Q: The target is a VOC family protein from Streptomyces: MAATTLDAPDAHALARFYRDLLGWPVRKEEPGWVEIAPPGGGAGLSFQTEPLYARPRWPSEHSAQQMMMHLDIEVTDLPSAVERALALGARPADSQPQDDVRVLYDPAGHPFCLFTRATAGT

The starting design is a 66-residue minibinder: SRRLFRFFVPVGDEWVEKTVEADEDKPESEFPVRFRHGDKDVYVDTTVLIAPNGLVIKLSLIRIVN

The two are predicted to dock like this:
């Protein structure tokens, strides 16, 4: 599986955010391009500097079709994970859907969710 | 073994929770998810990644059609 790529005004800065958030080491780093992945390998995230980067606008009501990539990160302690994400440079969305999920924006404006495992599953 | 994995889909000004059942022993699994929310058709290609340290991340490509 190819790694998912995120555009940013500075790929290195955004990669450092996710490196610290996820605990995934840098696998490759060159001017304008960074890859991180879990310590044992597997699929990871790639970051690309985009000089004409614009913060994501979601959703667009004027388009007949909208496409976007989105990250959901499962955590065991949501308040602690949110506090850590904010300390690293994330910011919370103005509106939150429910108590066991938090919608945040990364430093480049990509939305992502932190949430806990389903506790009442069958 | 299998369990439910949660993910959240932004549709309009709402976040819609969805789940998929996947083998938690596989480090990477892909699922197409389709549903209608209001007057919109939503198509999600979700990849569940389970890192060696147990961290679970879901990467979703979301297409919304009015």
């Amino acid at each position: 599986m190819a790694a998912t790529t995120l555009d940013a005004p500075d790929a290195h800065a955004l990669a450092r955010f996710y490196r610290d958030l996820l605990g995934w080491p840098v696998r490759k780093e060159e001017p304008g391009w960074v890859e991180i992945a879990p310590p044992g390998g597997g699929a990871g995230l790639s970051f690309q500097t985009e000089p004409l980067y614009a913060r994501p606008r979601w959703p667009s009501e004027h388009s007949a079709q909208q496409m976007m990539m989105h990250l959901d990160i499962e955590v065991t302690d949501l308040p602690s994970a949110v506090e850590r994400a904010l300390a690293l440079g994330a910011r919370p969305a103005d509106s939150q859907p429910q108590d066991d999920v938090r919608v945040l924006y990364d430093p480049a404006g990509h939305p992502f969710c932190l949430f806990t495992r389903a506790t009442a599953g069958t | 073994s299998r369990r439910l994995f949660r993910f959240f889909v932004p549709v309009g000004d709402e976040w819609v929770e969805k789940t998929v059942e996947a083998d938690e022993d596989k480090p990477e699994s892909e699922f197409p998810v389709r549903f209608r929310h209001g007057d919109k058709d939503v198509y999600v290609d979700t990849t569940v990644l389970i890192a060696p340290n147990g961290l679970v991340i879901k990467l979703s490509l979301i297409r919304i059609v009015n």

A: All the structures and binding effects discussed here are computed predictions, not measurements.

Q: Does arginine in place of the binder's Phe8 favour or disfavour binding?

A: It is predicted to disfavour binding. Phe8, on the first strand, rests against the target's Val101 and Phe115, and its backbone hydrogen-bonds to Asp72. Arginine trades these for packing and a hydrogen bond with target Gln98, while binder Arg6 loses its contacts with target Phe115, Thr116 and Ala118. A charged side chain probably suits this nonpolar patch poorly.

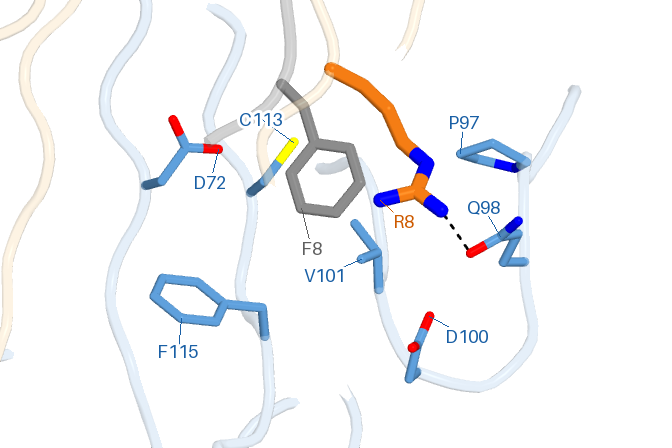
Arginine (orange) in place of the binder's Phe8 (gray), with target residues including Gln98, Val101 and Phe115 in blue. In every panel, a dashed line is a polar contact in that particular model; a bond that most other predictions lack is treated as absent in the text.

Q: Does alanine in place of Leu59 make this a better binder?

A: No, predicted binding is about the same, so the starting sequence remains the working design. On the fifth strand, leucine touches the target's Leu71, whereas alanine touches its Thr4. Binder Lys58 leaves target Phe115 and binder Asn66 loses two hydrogen bonds, apparently at little net cost.

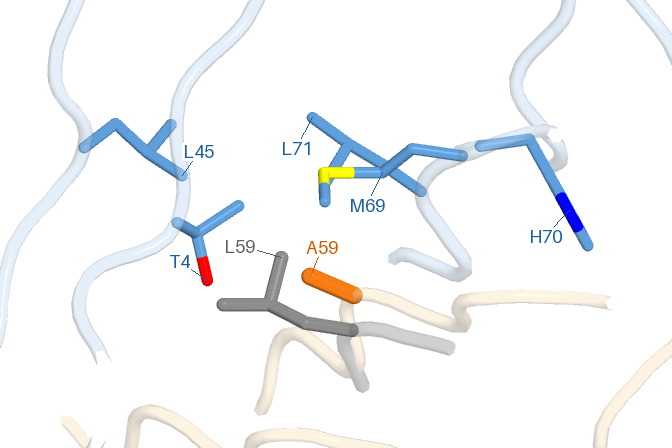
Alanine in place of Leu59, near the target's Thr4, Met69 and Leu71.

Q: A colleague thinks the variant with tryptophan in place of Leu4 and isoleucine in place of Pro10 binds more poorly than the working design. Is that true?

A: Yes, the predictions agree. Leu4 only grazes the target, and tryptophan finds no stable contact. Pro10 lies against the target's Trp58 and makes a backbone hydrogen bond to it; isoleucine gives up both and meets target Met68. Leaving Trp58 is a plausible cause, but the two mutations cannot be judged separately.

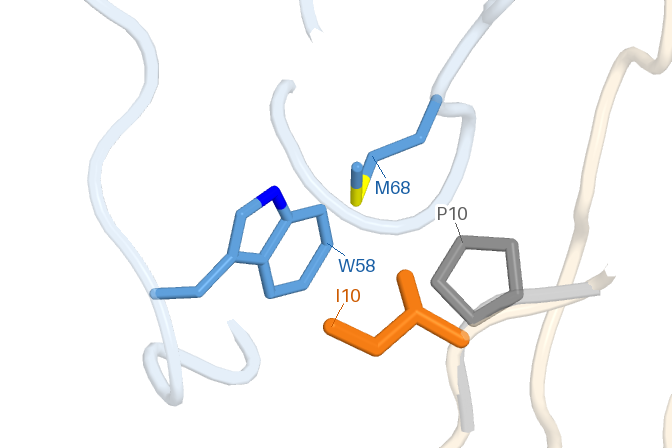
Isoleucine in place of Pro10, with the target's Trp58 and Met68.

Q: How does alanine in place of Glu28 affect binding?

A: It is expected neither to help nor to hurt, and is not kept. Either side chain at this third-strand position touches the target's Met1, which suggests that the acidic group adds little.

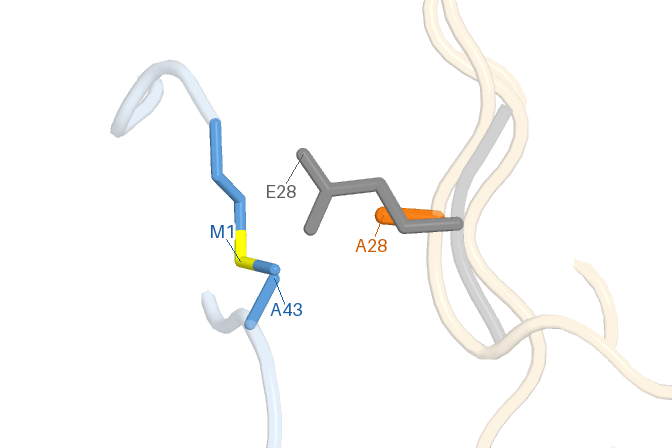
Alanine in place of Glu28, with the target's Met1 and Ala43.

Q: Is the binder better with aspartate in place of both Arg6 and Glu30?

A: No, it is predicted to be far worse. Arg6, on the first strand, forms a salt bridge with the target's Asp100, lies against its Phe115 and Ala118, and hydrogen-bonds to its Thr116 backbone. Binder Glu30 hardly reaches the target. The variant cannot be placed reliably, so its contacts are unknown. Aspartate at position 6 might repel Asp100, though the other mutation may contribute.

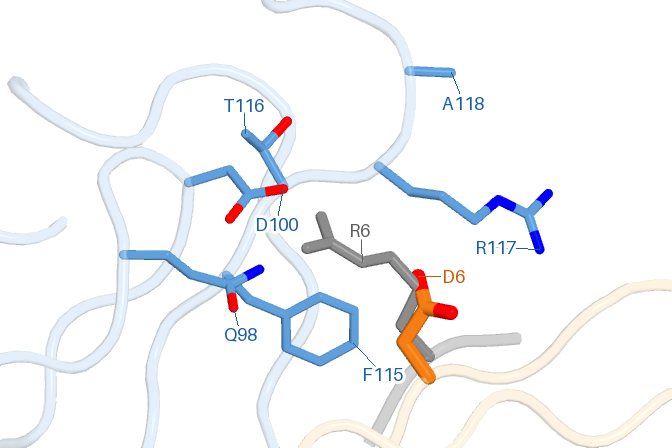
Aspartate in place of Arg6, near the target's Asp100, Phe115 and Thr116.

Q: With isoleucine in place of Lys58 and lysine in place of Arg63, my colleague expects weaker binding. Do you?

A: No, predicted binding is stronger, and this variant becomes the working design. Both positions lie on the fifth strand, which pairs with a target strand. Isoleucine keeps the backbone hydrogen bond to target Asp72 but sheds lysine's packing against that residue and Phe115. Lys63 retains arginine's contact with target Met67 and adds Gln65. Elsewhere, binder Phe8 and Ala51 gain packing against target Asp72 and Trp24, respectively. Isoleucine's preference for strands may steady the pairing, but neither mutation can be credited alone.

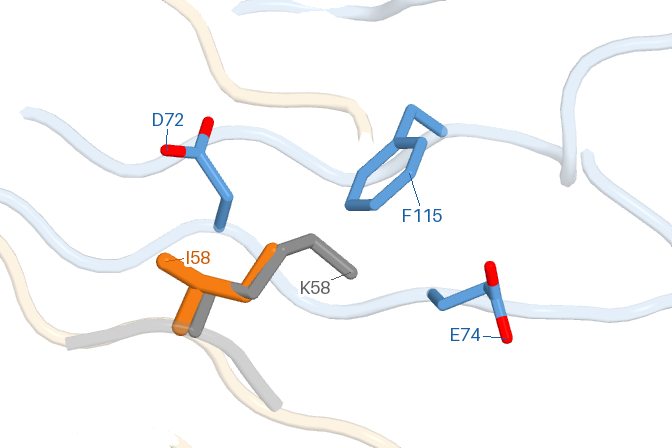
Isoleucine in place of Lys58, with the target's Asp72, Glu74 and Phe115.

Q: Does valine in place of Ile64 help or hinder binding?

A: It does neither in this prediction, so isoleucine stays. At the end of the fifth strand, both residues make a backbone hydrogen bond with the target's Gln66. Valine also touches target Trp58, without evident benefit.

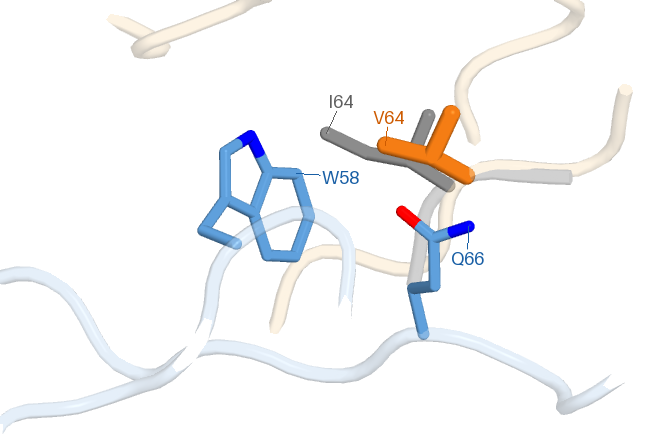
Valine in place of Ile64, with the target's Trp58 and Gln66.

Q: Does leucine in place of Pro52 improve the binder?

A: No, computed binding is far worse. Pro52 sits in the loop leading into the fifth strand, against the target's Pro38. No dependable bound arrangement emerges for the leucine variant. Proline restricts the backbone, so replacing it may disturb the loop's shape.

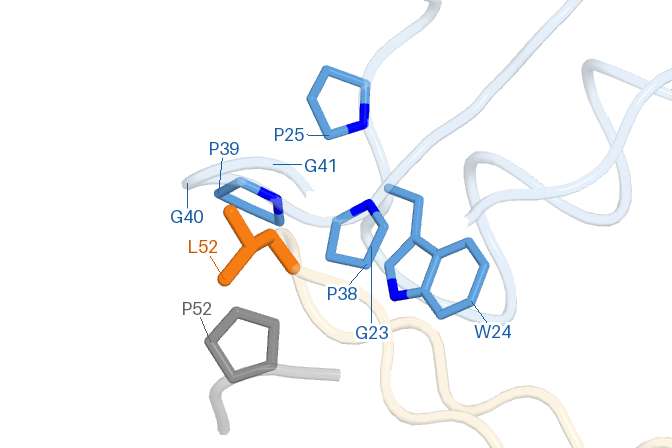
Leucine in place of Pro52, with the variant laid onto the earlier design's pose near the target's Trp24, Pro38 and Pro39.

Q: And histidine in place of Pro52? My colleague suspects it weakens binding.

A: The predictions agree, by a large margin. Histidine meets the target's Pro39 instead of Pro38. Distant contacts shift too: binder Phe8 stops packing against target Asp72 and Cys113, and binder Pro10 moves from target Met68 to His70. This loop may influence how the whole binder sits.

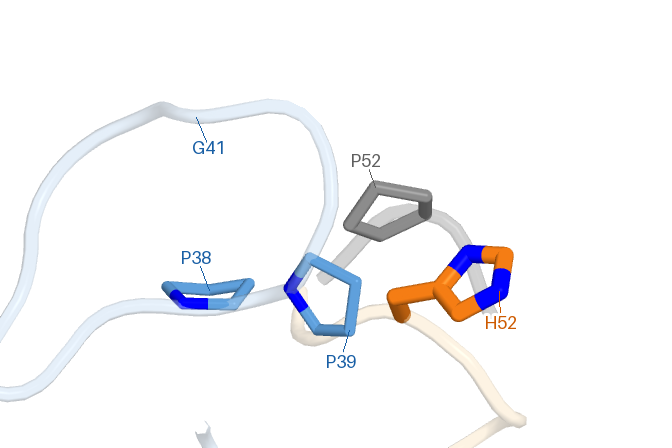
Histidine in place of Pro52, with the target's Pro38, Pro39 and Gly41.

Q: Is tryptophan in place of Arg6 favourable or unfavourable?

A: It is unfavourable for predicted binding. Tryptophan still touches the target's Phe115, but loses the salt bridge to Asp100, the hydrogen bond to Thr116 and the contact with Ala118. The site seems to need arginine's charged, hydrogen-bonding tip as well as packing.

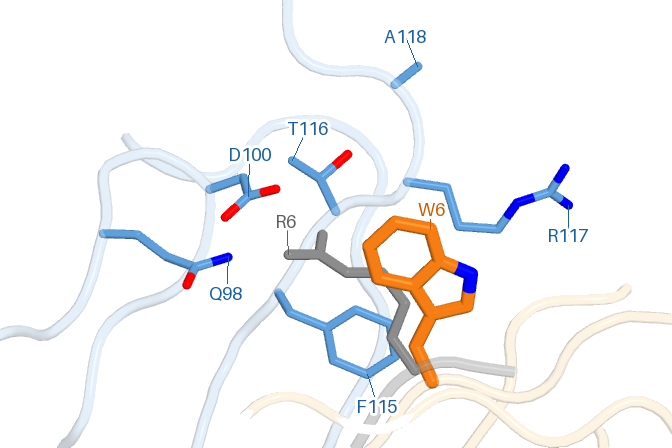
Tryptophan in place of Arg6, near the target's Asp100, Phe115 and Ala118.

Q: Does threonine in place of Ser60 give a better binder?

A: No, a worse one is predicted. Threonine preserves the fifth strand's backbone hydrogen bond with target His70, and adds packing there and a hydrogen bond to Asp72. However, binder Phe8 stops packing against Asp72, and binder Ile64 loses its backbone bond with target Gln66. The extra methyl group may gain local contact at the expense of the wider fit.

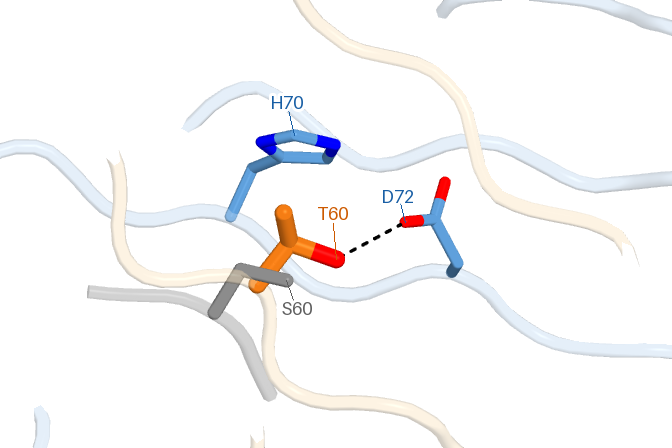
Threonine in place of Ser60, with the target's His70 and Asp72.

Q: Does phenylalanine in place of Leu61 reduce binding, as my colleague supposes?

A: No, modelled binding is comparable, and the working design keeps leucine. This fifth-strand side chain switches from the target's Met67 to its Met69, plausibly an even exchange of hydrophobic contacts.

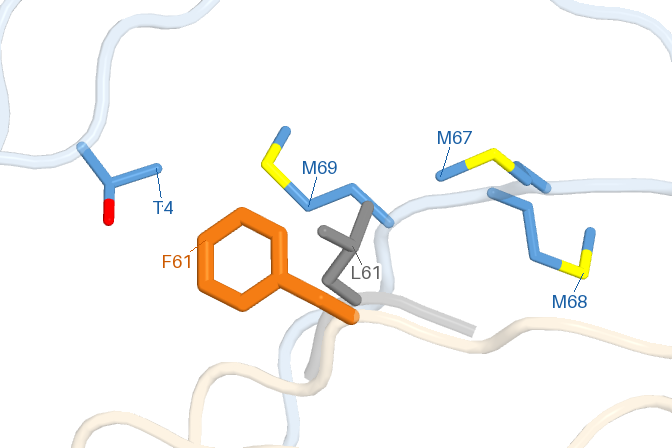
Phenylalanine in place of Leu61, near the target's Met67 and Met69.

Q: What does leucine in place of Phe8 do to binding?

A: It is computed to weaken it. In the working design, Phe8 lies against the target's Asp72, Val101, Cys113 and Phe115. Leucine keeps only the Val101 contact and the backbone hydrogen bond to Asp72. Since arginine also falls short, the patch probably prefers a broad aromatic ring, and being nonpolar is not enough.

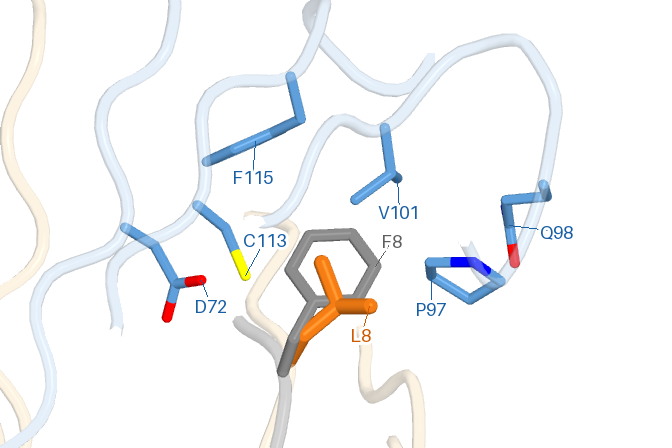
Leucine in place of Phe8, near the target's Val101, Cys113 and Phe115.

Q: Is alanine in place of Pro52 an improvement?

A: No, predicted binding is much weaker. Alanine loses the target's Pro38 and finds no lasting partner, while contacts shift at binder Phe8, Pro10 and Trp15. Small, hydrophobic and polar replacements all fare badly, which points to proline's ring and backbone shape rather than size alone.

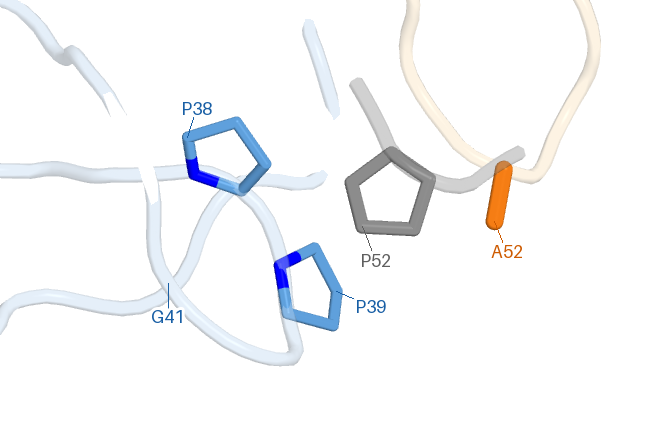
Alanine in place of Pro52, with the target's Pro38, Pro39 and Gly41.

Q: My colleague thinks alanine in place of Leu59 weakens binding now that Ile58 and Lys63 are present. What is your opinion?

A: It is predicted to strengthen binding, and it joins the working design. Here leucine touches the target's Thr4, Met69 and Leu71. Alanine keeps only Thr4, while binder Leu61 picks up Met69. A smaller side chain may let the paired strands settle together. The same mutation is neutral in the starting design, so its benefit appears to depend on its neighbours.

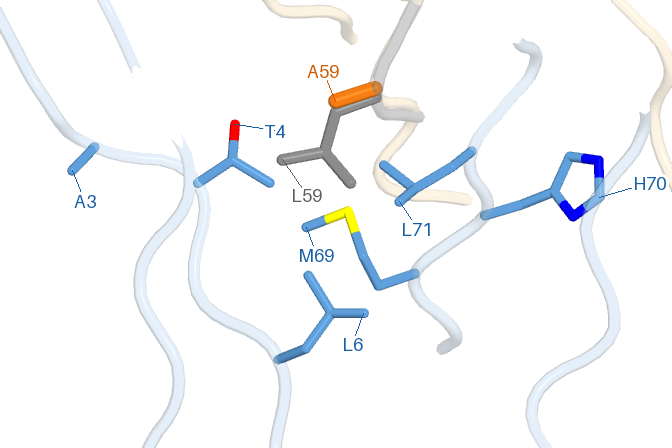
Alanine in place of Leu59, near the target's Thr4, Leu6, Met69 and Leu71.

Q: In this background, does valine in place of Ile64 favour or disfavour binding?

A: It favours predicted binding and is carried forward. Isoleucine's backbone hydrogen bond with target Gln66 disappears, and valine only brushes that loop. Binder Phe7 and Glu28 gain contacts with target Asp72 and Ala43, respectively, while binder Phe8 and Leu49 lose some packing. These shifts do not clearly explain why a previously neutral mutation now helps.

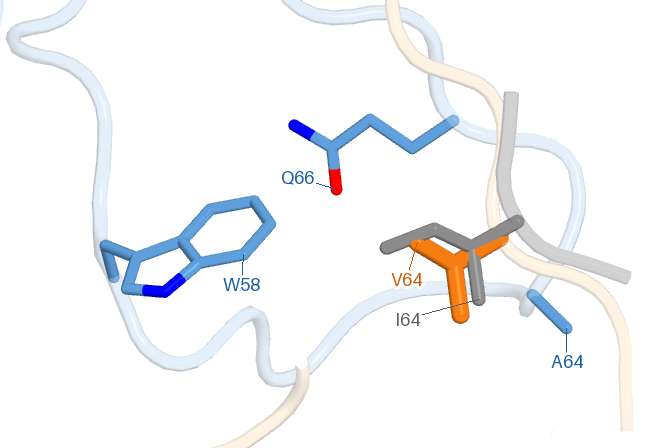
Valine in place of Ile64, with the target's Trp58, Ala64 and Gln66.

Q: Does valine in place of Ile62 make the binder better?

A: No, it is predicted to be far worse. Both residues make the same fifth-strand backbone hydrogen bond with target Met68. Binder Phe7 and Glu28 lose their newly gained contacts, and binder Leu49 regains packing. The contacts do not account for so large an effect from one methyl group.

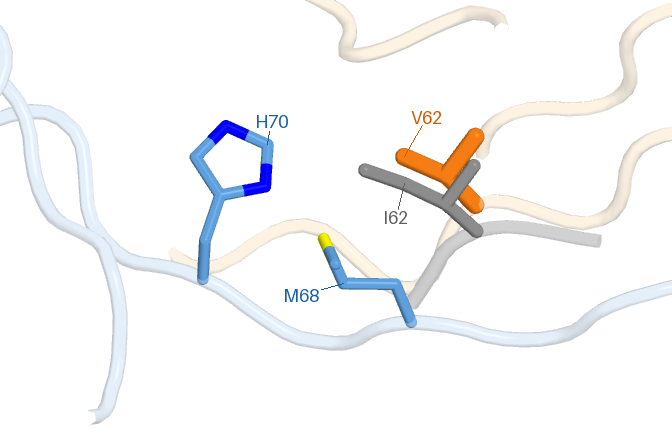
Valine in place of Ile62, with the target's Met68 and His70.

Q: Which design comes out best overall?

A: The one with isoleucine in place of Lys58, alanine in place of Leu59, lysine in place of Arg63 and valine in place of Ile64. It is predicted to bind far better than the starting design, with a confidently modelled interface. Its sequence is: SRRLFRFFVPVGDEWVEKTVEADEDKPESEFPVRFRHGDKDVYVDTTVLIAPNGLVIIASLIKVVN

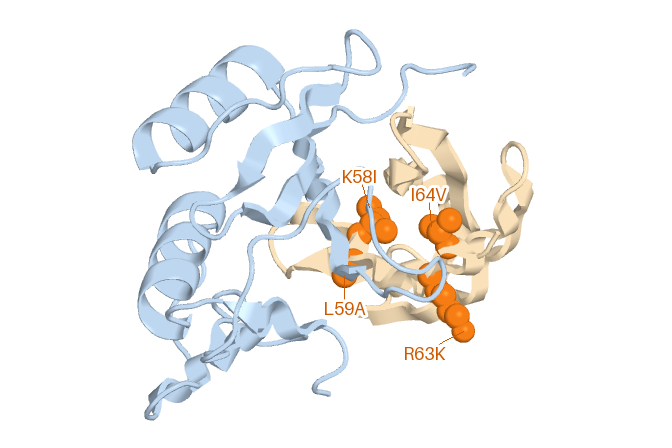
The whole final complex, with the target pale blue, the binder pale orange and the side chains that differ from the start as orange spheres.

Q: What does this target want from a binder?

A: The predictions favour a strand that pairs backbone to backbone with the target, joining binder positions 56, 58, 60 and 62 to target Glu74, Asp72, His70 and Met68. Along it, they prefer serine to threonine at 60 and isoleucine to valine at 62. They favour Ile58 and Lys63 together, then a small alanine at 59 and valine at 64, both neutral in earlier backgrounds. Position 61 accepts leucine or phenylalanine.

Beyond that strand, they favour an aromatic ring at 8 against target Val101 and Phe115, arginine at 6 for target Asp100, and proline at 52 against target Pro38. The modelled interface also uses binder Arg3 for a salt bridge with target Glu74, and binder Pro10, Trp15 and Ile57 for packing, though no variant isolates their roles.

The predictions argue against removing the charge at 6, the ring at 8 or the proline at 52, and against assuming that a conservative mutation at 60 or 62 is harmless.